# Minibinder substitutions against a bacterial Rrf2 family transcriptional regulator

The target was a bacterial Rrf2 family transcriptional regulator.

Target sequence: MLGKTTEYAIRSLVYIYIQNLKGERPGFKEIARNIDSPEGFTGKVLQIVTRAGLVSSMKGRGGGFFFDNSEKSLSLLEVINVTEGQEFFHKCGFGLKSCDAQNPCPMHDEYVAVRQSFYSLVNRLTIQSLASKVSQNKAVLKRLEITESSID

Starting minibinder sequence: DPEEATYQEILRLADQVFDGLDDVREKVGPELAKRLEDAFDREFDRAFYRGDDEAAKAVMRKFIPILRFLVDNN

Backbone model:
Amino acid sequence: MLGKTTEYAIRSLVYIYIQNLKGERPGFKEIARNIDSPEGFTGKVLQIVTRAGLVSSMKGRGGGFFFDNSEKSLSLLEVINVTEGQEFFHKCGFGLKSCDAQNPCPMHDEYVAVRQSFYSLVNRLTIQSLASKVSQNKAVLKRLEITESSID
Amino acid sequence: DPEEATYQEILRLADQVFDGLDDVREKVGPELAKRLEDAFDREFDRAFYRGDDEAAKAVMRKFIPILRFLVDNN
Repeated sequence: MLGKTTEYAIRSLVYIYIQNLKGERPGFKEIARNIDSPEGFTGKVLQIVTRAGLVSSMKGRGGGFFFDNSEKSLSLLEVINVTEGQEFFHKCGFGLKSCDAQNPCPMHDEYVAVRQSFYSLVNRLTIQSLASKVSQNKAVLKRLEITESSID
Repeated sequence: DPEEATYQEILRLADQVFDGLDDVREKVGPELAKRLEDAFDREFDRAFYRGDDEAAKAVMRKFIPILRFLVDNN
């Protein structure tokens, strides 16, 4: 359902929030390393979400990415609207331009039910709620791999 | 808005590259996928640091058919 660009955006934002709670403002290179994401692409995604107002940035010494208001939550729905577009939840799952009750696609009823459930989920989940799980070691932002020369 | 359209296209093309890399990893092998990923990252990073969005799109448009071909012939 979600594109990988949206996945990278969500993981980046969660990482930023965790570091901000520690009083740190990570740059895009640090973010890319800690979510195991390509550096240049992470930089581009962060430009996009910053321009959309989902996160703030500052250049120079002491700069980096940060959330201006620690009391405000950011839903996954808000992120998806930016990265997948406003029409993401209105598209037909069968590829038709649009579906409605008068002109349904063959999977209209079943697809609508799944889409509504997914919408409800991403509307409930926030960057902050995901960050809490990561901080409690109940979730991860990257896959941990063990090589012959490294120990995590 | 041409800037917004460029961002939307970059995101769409990037999803195709990442999906293609995952398909190569699964259906061809992780070593080739890693080499292709490294090559893509070098070229995309170069475009990104120049601020050249058209070059970034061109990198993605080059890799997408390469990745598709490898998957389809394995």

All structures and binding outcomes below were predicted computationally, and none was measured.

## 1. I10→S + D22→E

Relative to the starting design, the first parent, I10→S + D22→E greatly reduced predicted binding. Binder I10 had rested against target K44, and binder D22 had formed a salt bridge with target K4. The mutant could not be placed reliably on the target, so neither helix 1 substitution could be singled out.

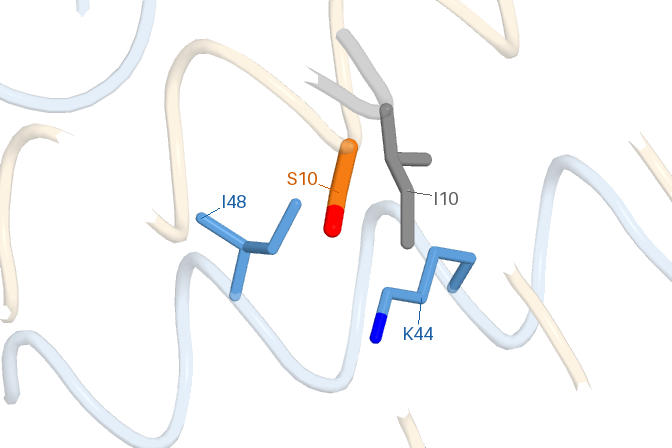
I10→S beside target K44 and I48, with the old side chain gray, the new one orange and target residues blue. The close-ups each come from a single predicted structure, whose polar contacts are dashed; a bond that most other predictions lack is treated as absent in the text.

## 2. A14→S

For A14→S, the computed call was much weaker binding. In the parent, A14 on helix 1 lay against target F41, while the mutant gave no dependable pose. Serine's hydroxyl may have been too bulky or too polar beside that ring.

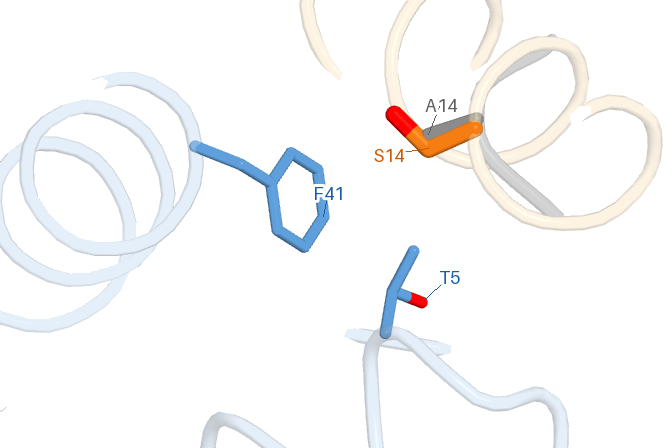
A14→S laid onto the parent's pose, with target T5 and F41.

## 3. Y7→E + L11→T

The Y7→E + L11→T mutant was predicted to grip the target about as tightly as the parent, which was retained. Binder position 7 still touched target I48 and traded its packing and hydrogen bond with target R51 for a salt bridge. Binder T11 lost leucine's contacts with target I48 and T83 but hydrogen-bonded to target T5. The new polar interactions may have offset the lost packing.

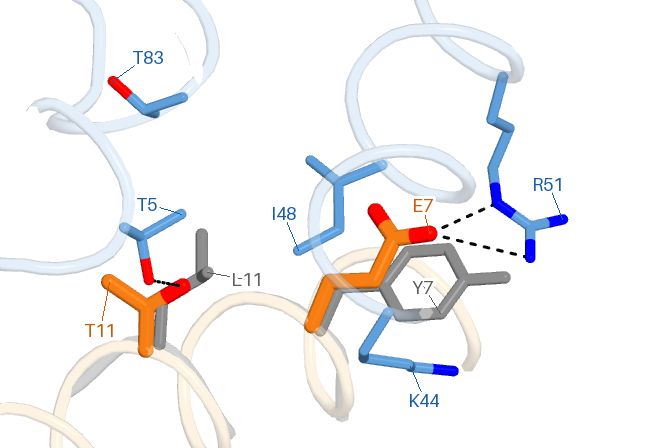
Y7→E and L11→T among target T5, K44, I48, R51 and T83.

## 4. E3→Q + D41→N

With E3→Q + D41→N, predicted affinity improved, and this mutant became the parent. Binder Q3 stayed against target R51 without the former salt bridge, and N41 on helix 2 touched target P38 as aspartate had. Binder Y49 also gained contact with target K29. Both substitutions removed a negative charge, but the contacts did not clearly explain the gain.

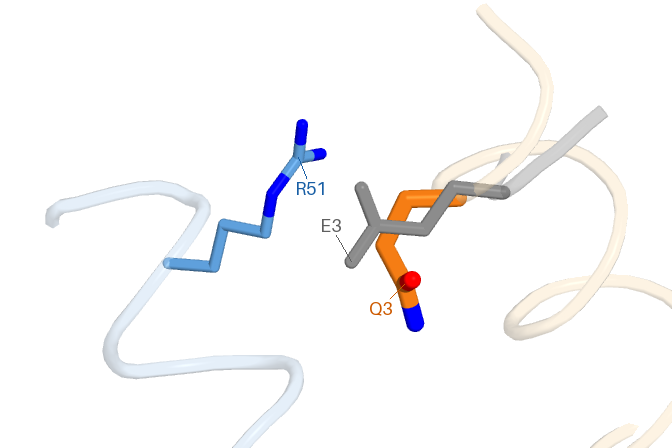
E3→Q beside target R51.

## 5. Y7→D + F48→L

Relative to the new parent, Y7→D + F48→L made the modelled interaction weaker. Binder D7 kept contact with target I48 and formed a salt bridge with target R51. On helix 2, F48 had covered target F28, G40, G43 and K44, whereas leucine reached only G40 and K44. Glycines leave a helix surface exposed, which may suit a broad ring, though either substitution could have caused the loss.

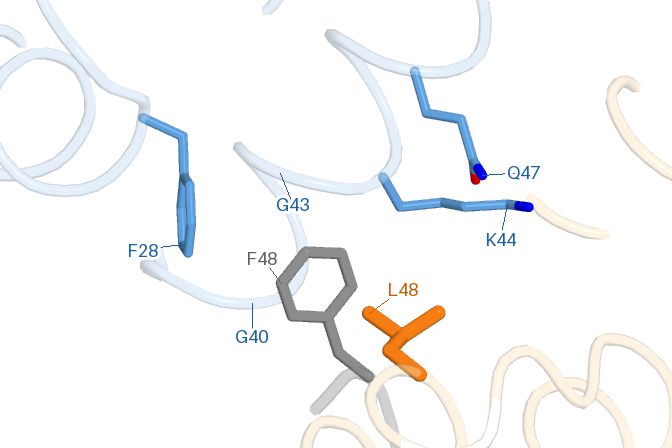
F48→L with target F28, G40, G43, K44 and Q47.

## 6. I10→W + F18→S

The predicted verdict on I10→W + F18→S was much worse binding. Binder I10 had touched target K44, and binder F18 had nestled among target K4, T5, Y8, P38 and F41. No trustworthy pose emerged for the mutant. Serine may have left that partly aromatic patch uncovered, tryptophan may have crowded the interface, or both.

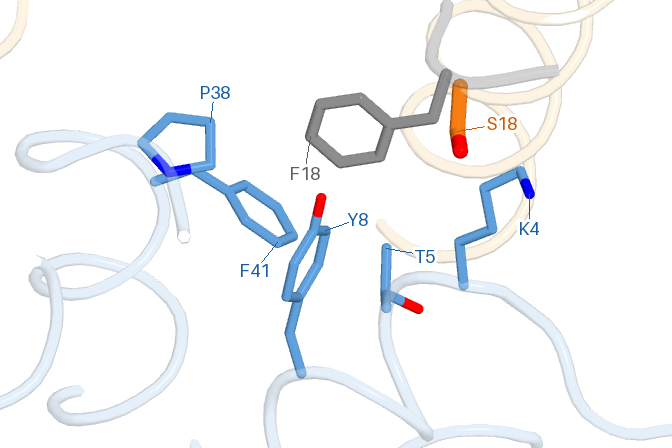
F18→S laid onto the parent's pose, with target K4, T5, Y8, P38 and F41.

## 7. L11→F + D22→L

The effect of L11→F + D22→L was to reduce predicted binding sharply. Binder F11 kept leucine's contacts with target T5, I48 and T83 and added target V45. Binder L22 lost the salt bridge to target K4 and found no lasting partner. The missing charge pair or an oversized ring could have been responsible; reaching an extra residue did not ensure a better design.

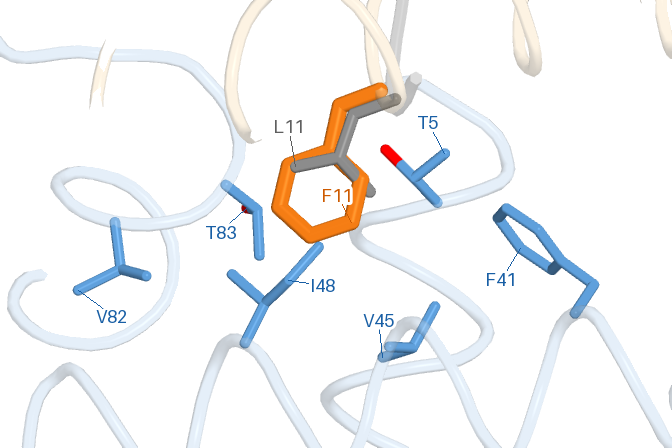
L11→F among target T5, F41, V45, I48, V82 and T83.

## 8. Q3→E

For Q3→E, the computed call was essentially unchanged binding, and the parent kept Q3. The reversion restored the salt bridge with target R51 to no evident benefit. Because this mutant differed from the start only by D41→N, that substitution was the likelier source of the gain in mutant 4.

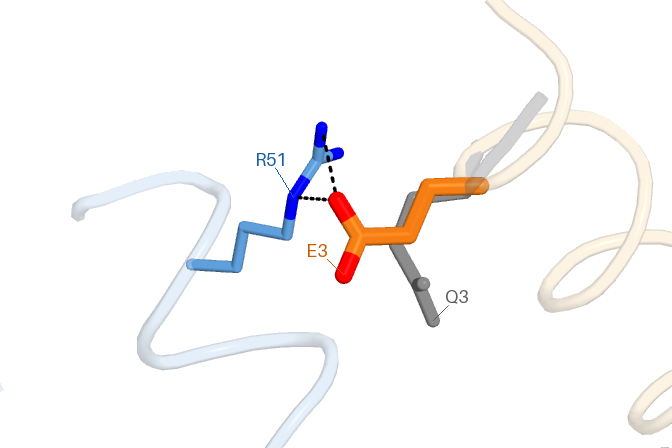
Q3→E beside target R51.

## 9. D1→E + D22→R

The D1→E + D22→R form was predicted to hold the target about as tightly as the parent and was not kept. Binder D1 and D22 had formed salt bridges with target R51 and K4, respectively, and neither replacement made a persistent contact. The pose shifted, bringing binder Y7 against target A52 and V82, and binder Q8 against target E84, which may have compensated.

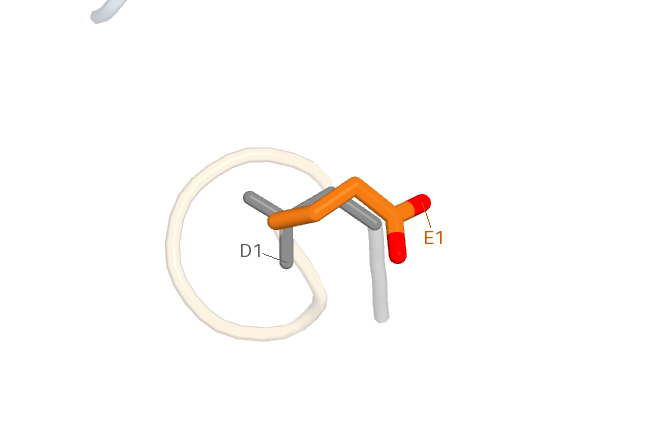
D1→E with the old binder laid onto the new pose and no target residue near enough to draw.

## 10. A14→G

With A14→G, predicted affinity improved, and the substitution joined Q3 and N41 in the parent. Alanine had pressed against target F41, whereas glycine only grazed target T5 and F41. Binder N41 also lost contact with target P38. Glycine usually costs helix stability, so its advantage here, together with the serine result, suggested that the target left very little room at this spot.

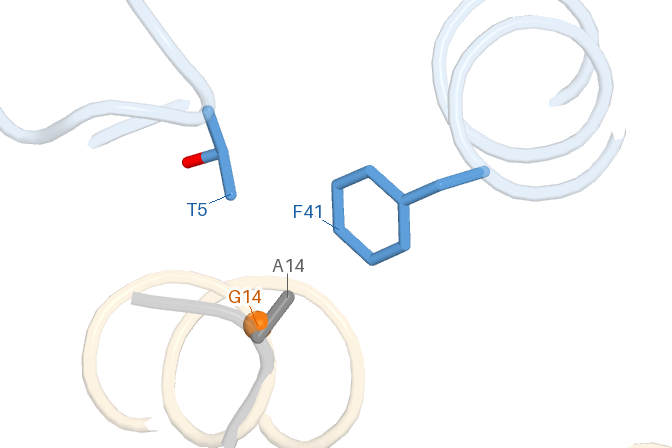
A14→G beside target T5 and F41.

## 11. F18→V + Y49→E

Compared with the G14 parent, F18→V + Y49→E made the modelled interaction far weaker. Binder V18 still touched target K4 and Y8 but no longer reached P38 or F41. On helix 2, E49 lost tyrosine's packing against target F28 and K29 and its hydrogen bond to target E39. The loss of either ring could have mattered, as could placing an acid near target E39.

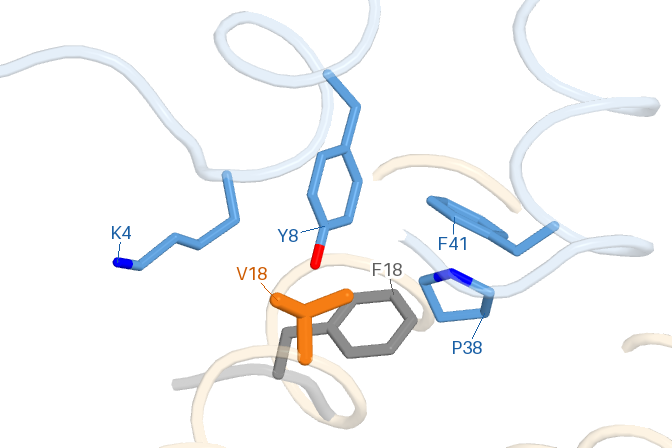
F18→V with target K4, Y8, P38 and F41.

## 12. F48→V + Y49→F

The predicted verdict on F48→V + Y49→F was worse binding. Binder V48 touched only target K44, giving up F28, G40 and G43. Binder F49 stayed against target F28 but lost target K29 and, lacking a hydroxyl, the hydrogen bond to target E39. As in mutant 5, a smaller residue at position 48 accompanied a loss, though it was never tested alone.

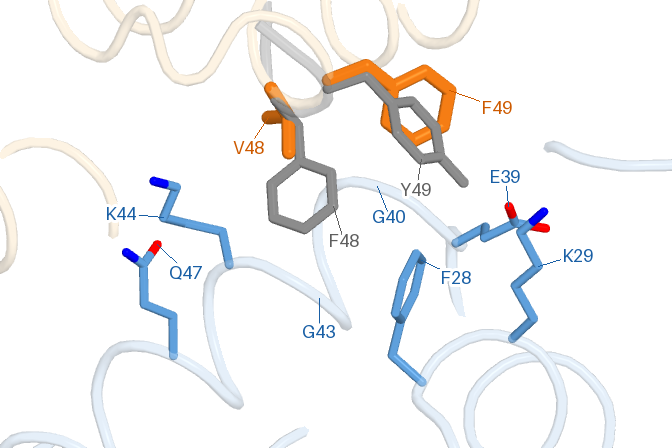
F48→V and Y49→F with target F28, K29, E39, G40, G43, K44 and Q47.

## 13. Q3→I

Q3→I did essentially nothing to predicted binding and was not carried forward. Isoleucine lay against target R51 as glutamine had, while binder E4 picked up a salt bridge to that arginine. Position 3 thus appeared to tolerate acidic, neutral polar and hydrophobic side chains.

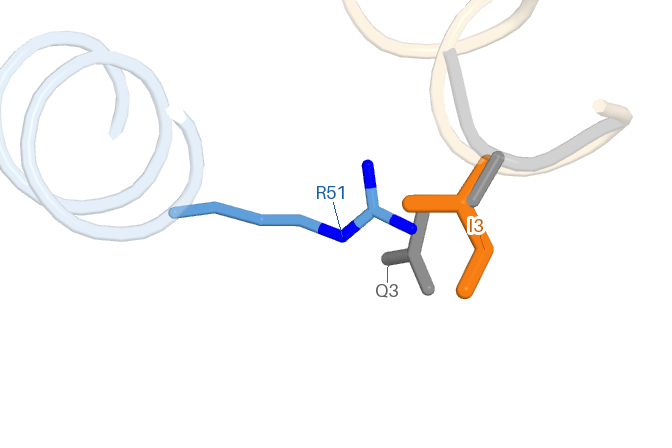
Q3→I beside target R51.

## 14. D15→P

For D15→P, the computed call was much weaker binding. Binder D15 had touched target G3 and T5, hydrogen-bonding to the backbone of target K4 and T5 and to the T5 side chain. The mutant had no reliable pose. Proline's side chain cannot make those bonds, and it probably distorted helix 1 as well.

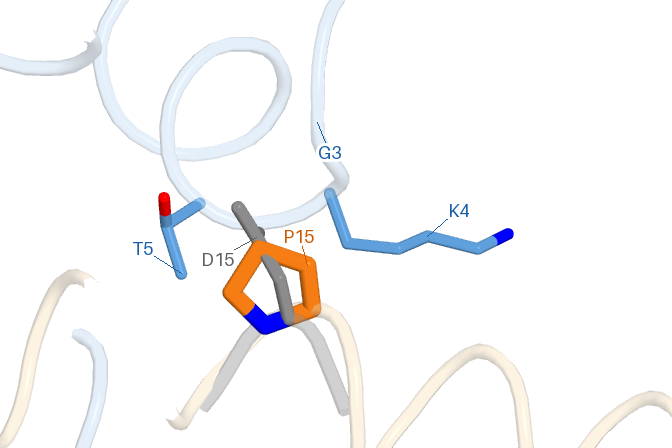
D15→P laid onto the parent's pose, with target G3, K4 and T5.

## 15. F44→Y + D53→P

The F44→Y + D53→P mutant was predicted to grip the target far less tightly. Binder F44 had lain against target G40, F41 and K44, and binder D53 had formed a salt bridge with that lysine. The mutant's placement was too uncertain to interpret. The added hydroxyl might have fitted poorly, or proline might have disturbed helix 3 while removing the charge pair.

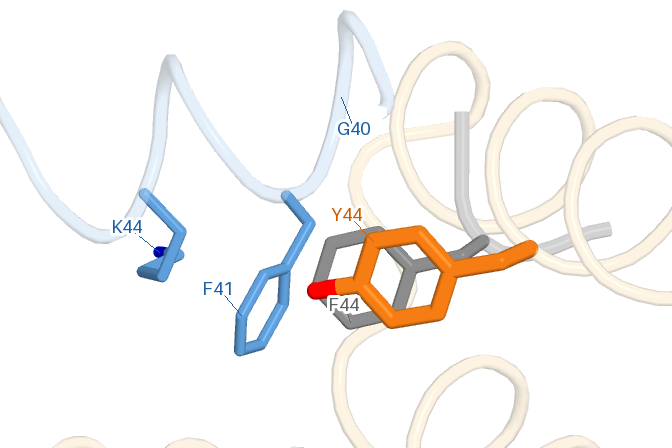
F44→Y with target G40, F41 and K44.

## 16. D15→H

With D15→H, predicted affinity worsened. Histidine kept only the contact with target G3, losing the hydrogen bonds to target K4 and T5. It also removed a negative charge near target E84, but any relief from repulsion apparently did not repay the lost bonds.

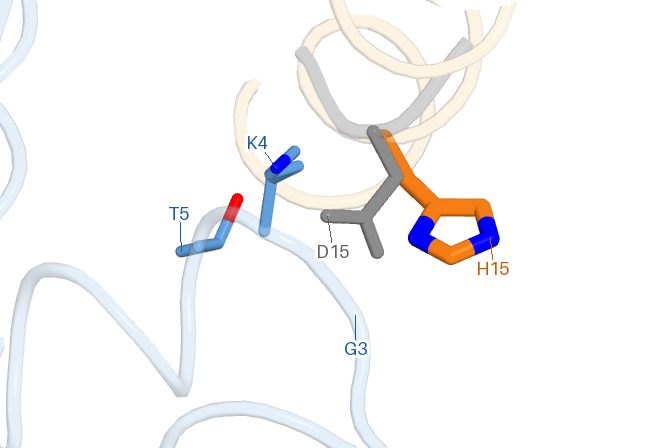
D15→H with target G3, K4 and T5.

## 17. D15→S + F44→Y

D15→S + F44→Y made the modelled interaction neither clearly stronger nor weaker, so the parent stood. Binder S15 retained hydrogen bonds to the backbone and side chain of target T5, perhaps preserving enough of aspartate's role. Binder Y44 stayed against target G40 and F41 but lost K44. Tolerance of tyrosine here pointed to D53→P as the likelier problem in mutant 15.

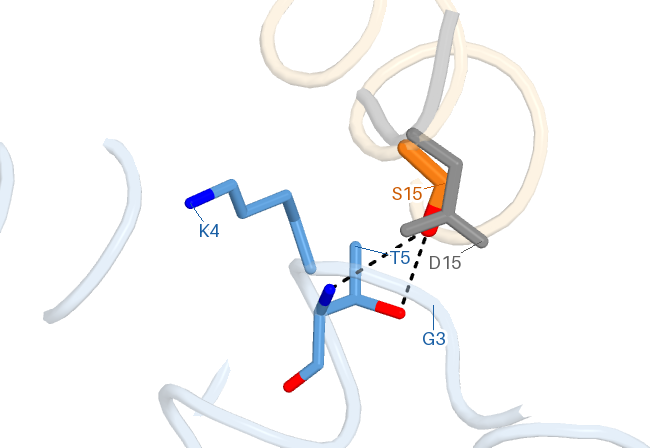
D15→S with target G3, K4 and T5.

## Final design

The best design was mutant 10, which carried E3→Q + A14→G + D41→N. It was predicted to bind far better than the start, with a confidently modelled interface.

Final sequence: DPQEATYQEILRLGDQVFDGLDDVREKVGPELAKRLEDAFNREFDRAFYRGDDEAAKAVMRKFIPILRFLVDNN

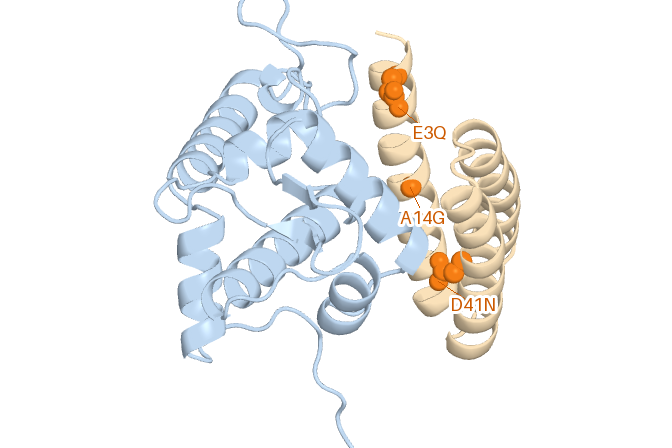
The final complex, with the target pale blue, the binder pale orange and side chains that differ from the start as orange spheres.

## What the predictions favored

On binder helix 1, the predictions favored glycine at position 14, facing target F41, and a small hydrogen-bonding side chain at 15, facing target T5. Binder Y7, I10, L11 and F18 supplied the surrounding packing, although 7 and 11 accepted a polar pair. On helix 2, aromatic residues at 44, 48 and 49 covered the surface around target F28, G40 and F41, and asparagine appeared preferable to aspartate at binder position 41.

Salt bridges were less consistent guides: binder position 3 needed none, and those at 1 and 22 were dispensable when the pose shifted. The predictions disfavored serine at 14 and histidine or proline at 15. On evidence from paired substitutions only, they also argued against proline at 53 and against shrinking binder F18 or F48.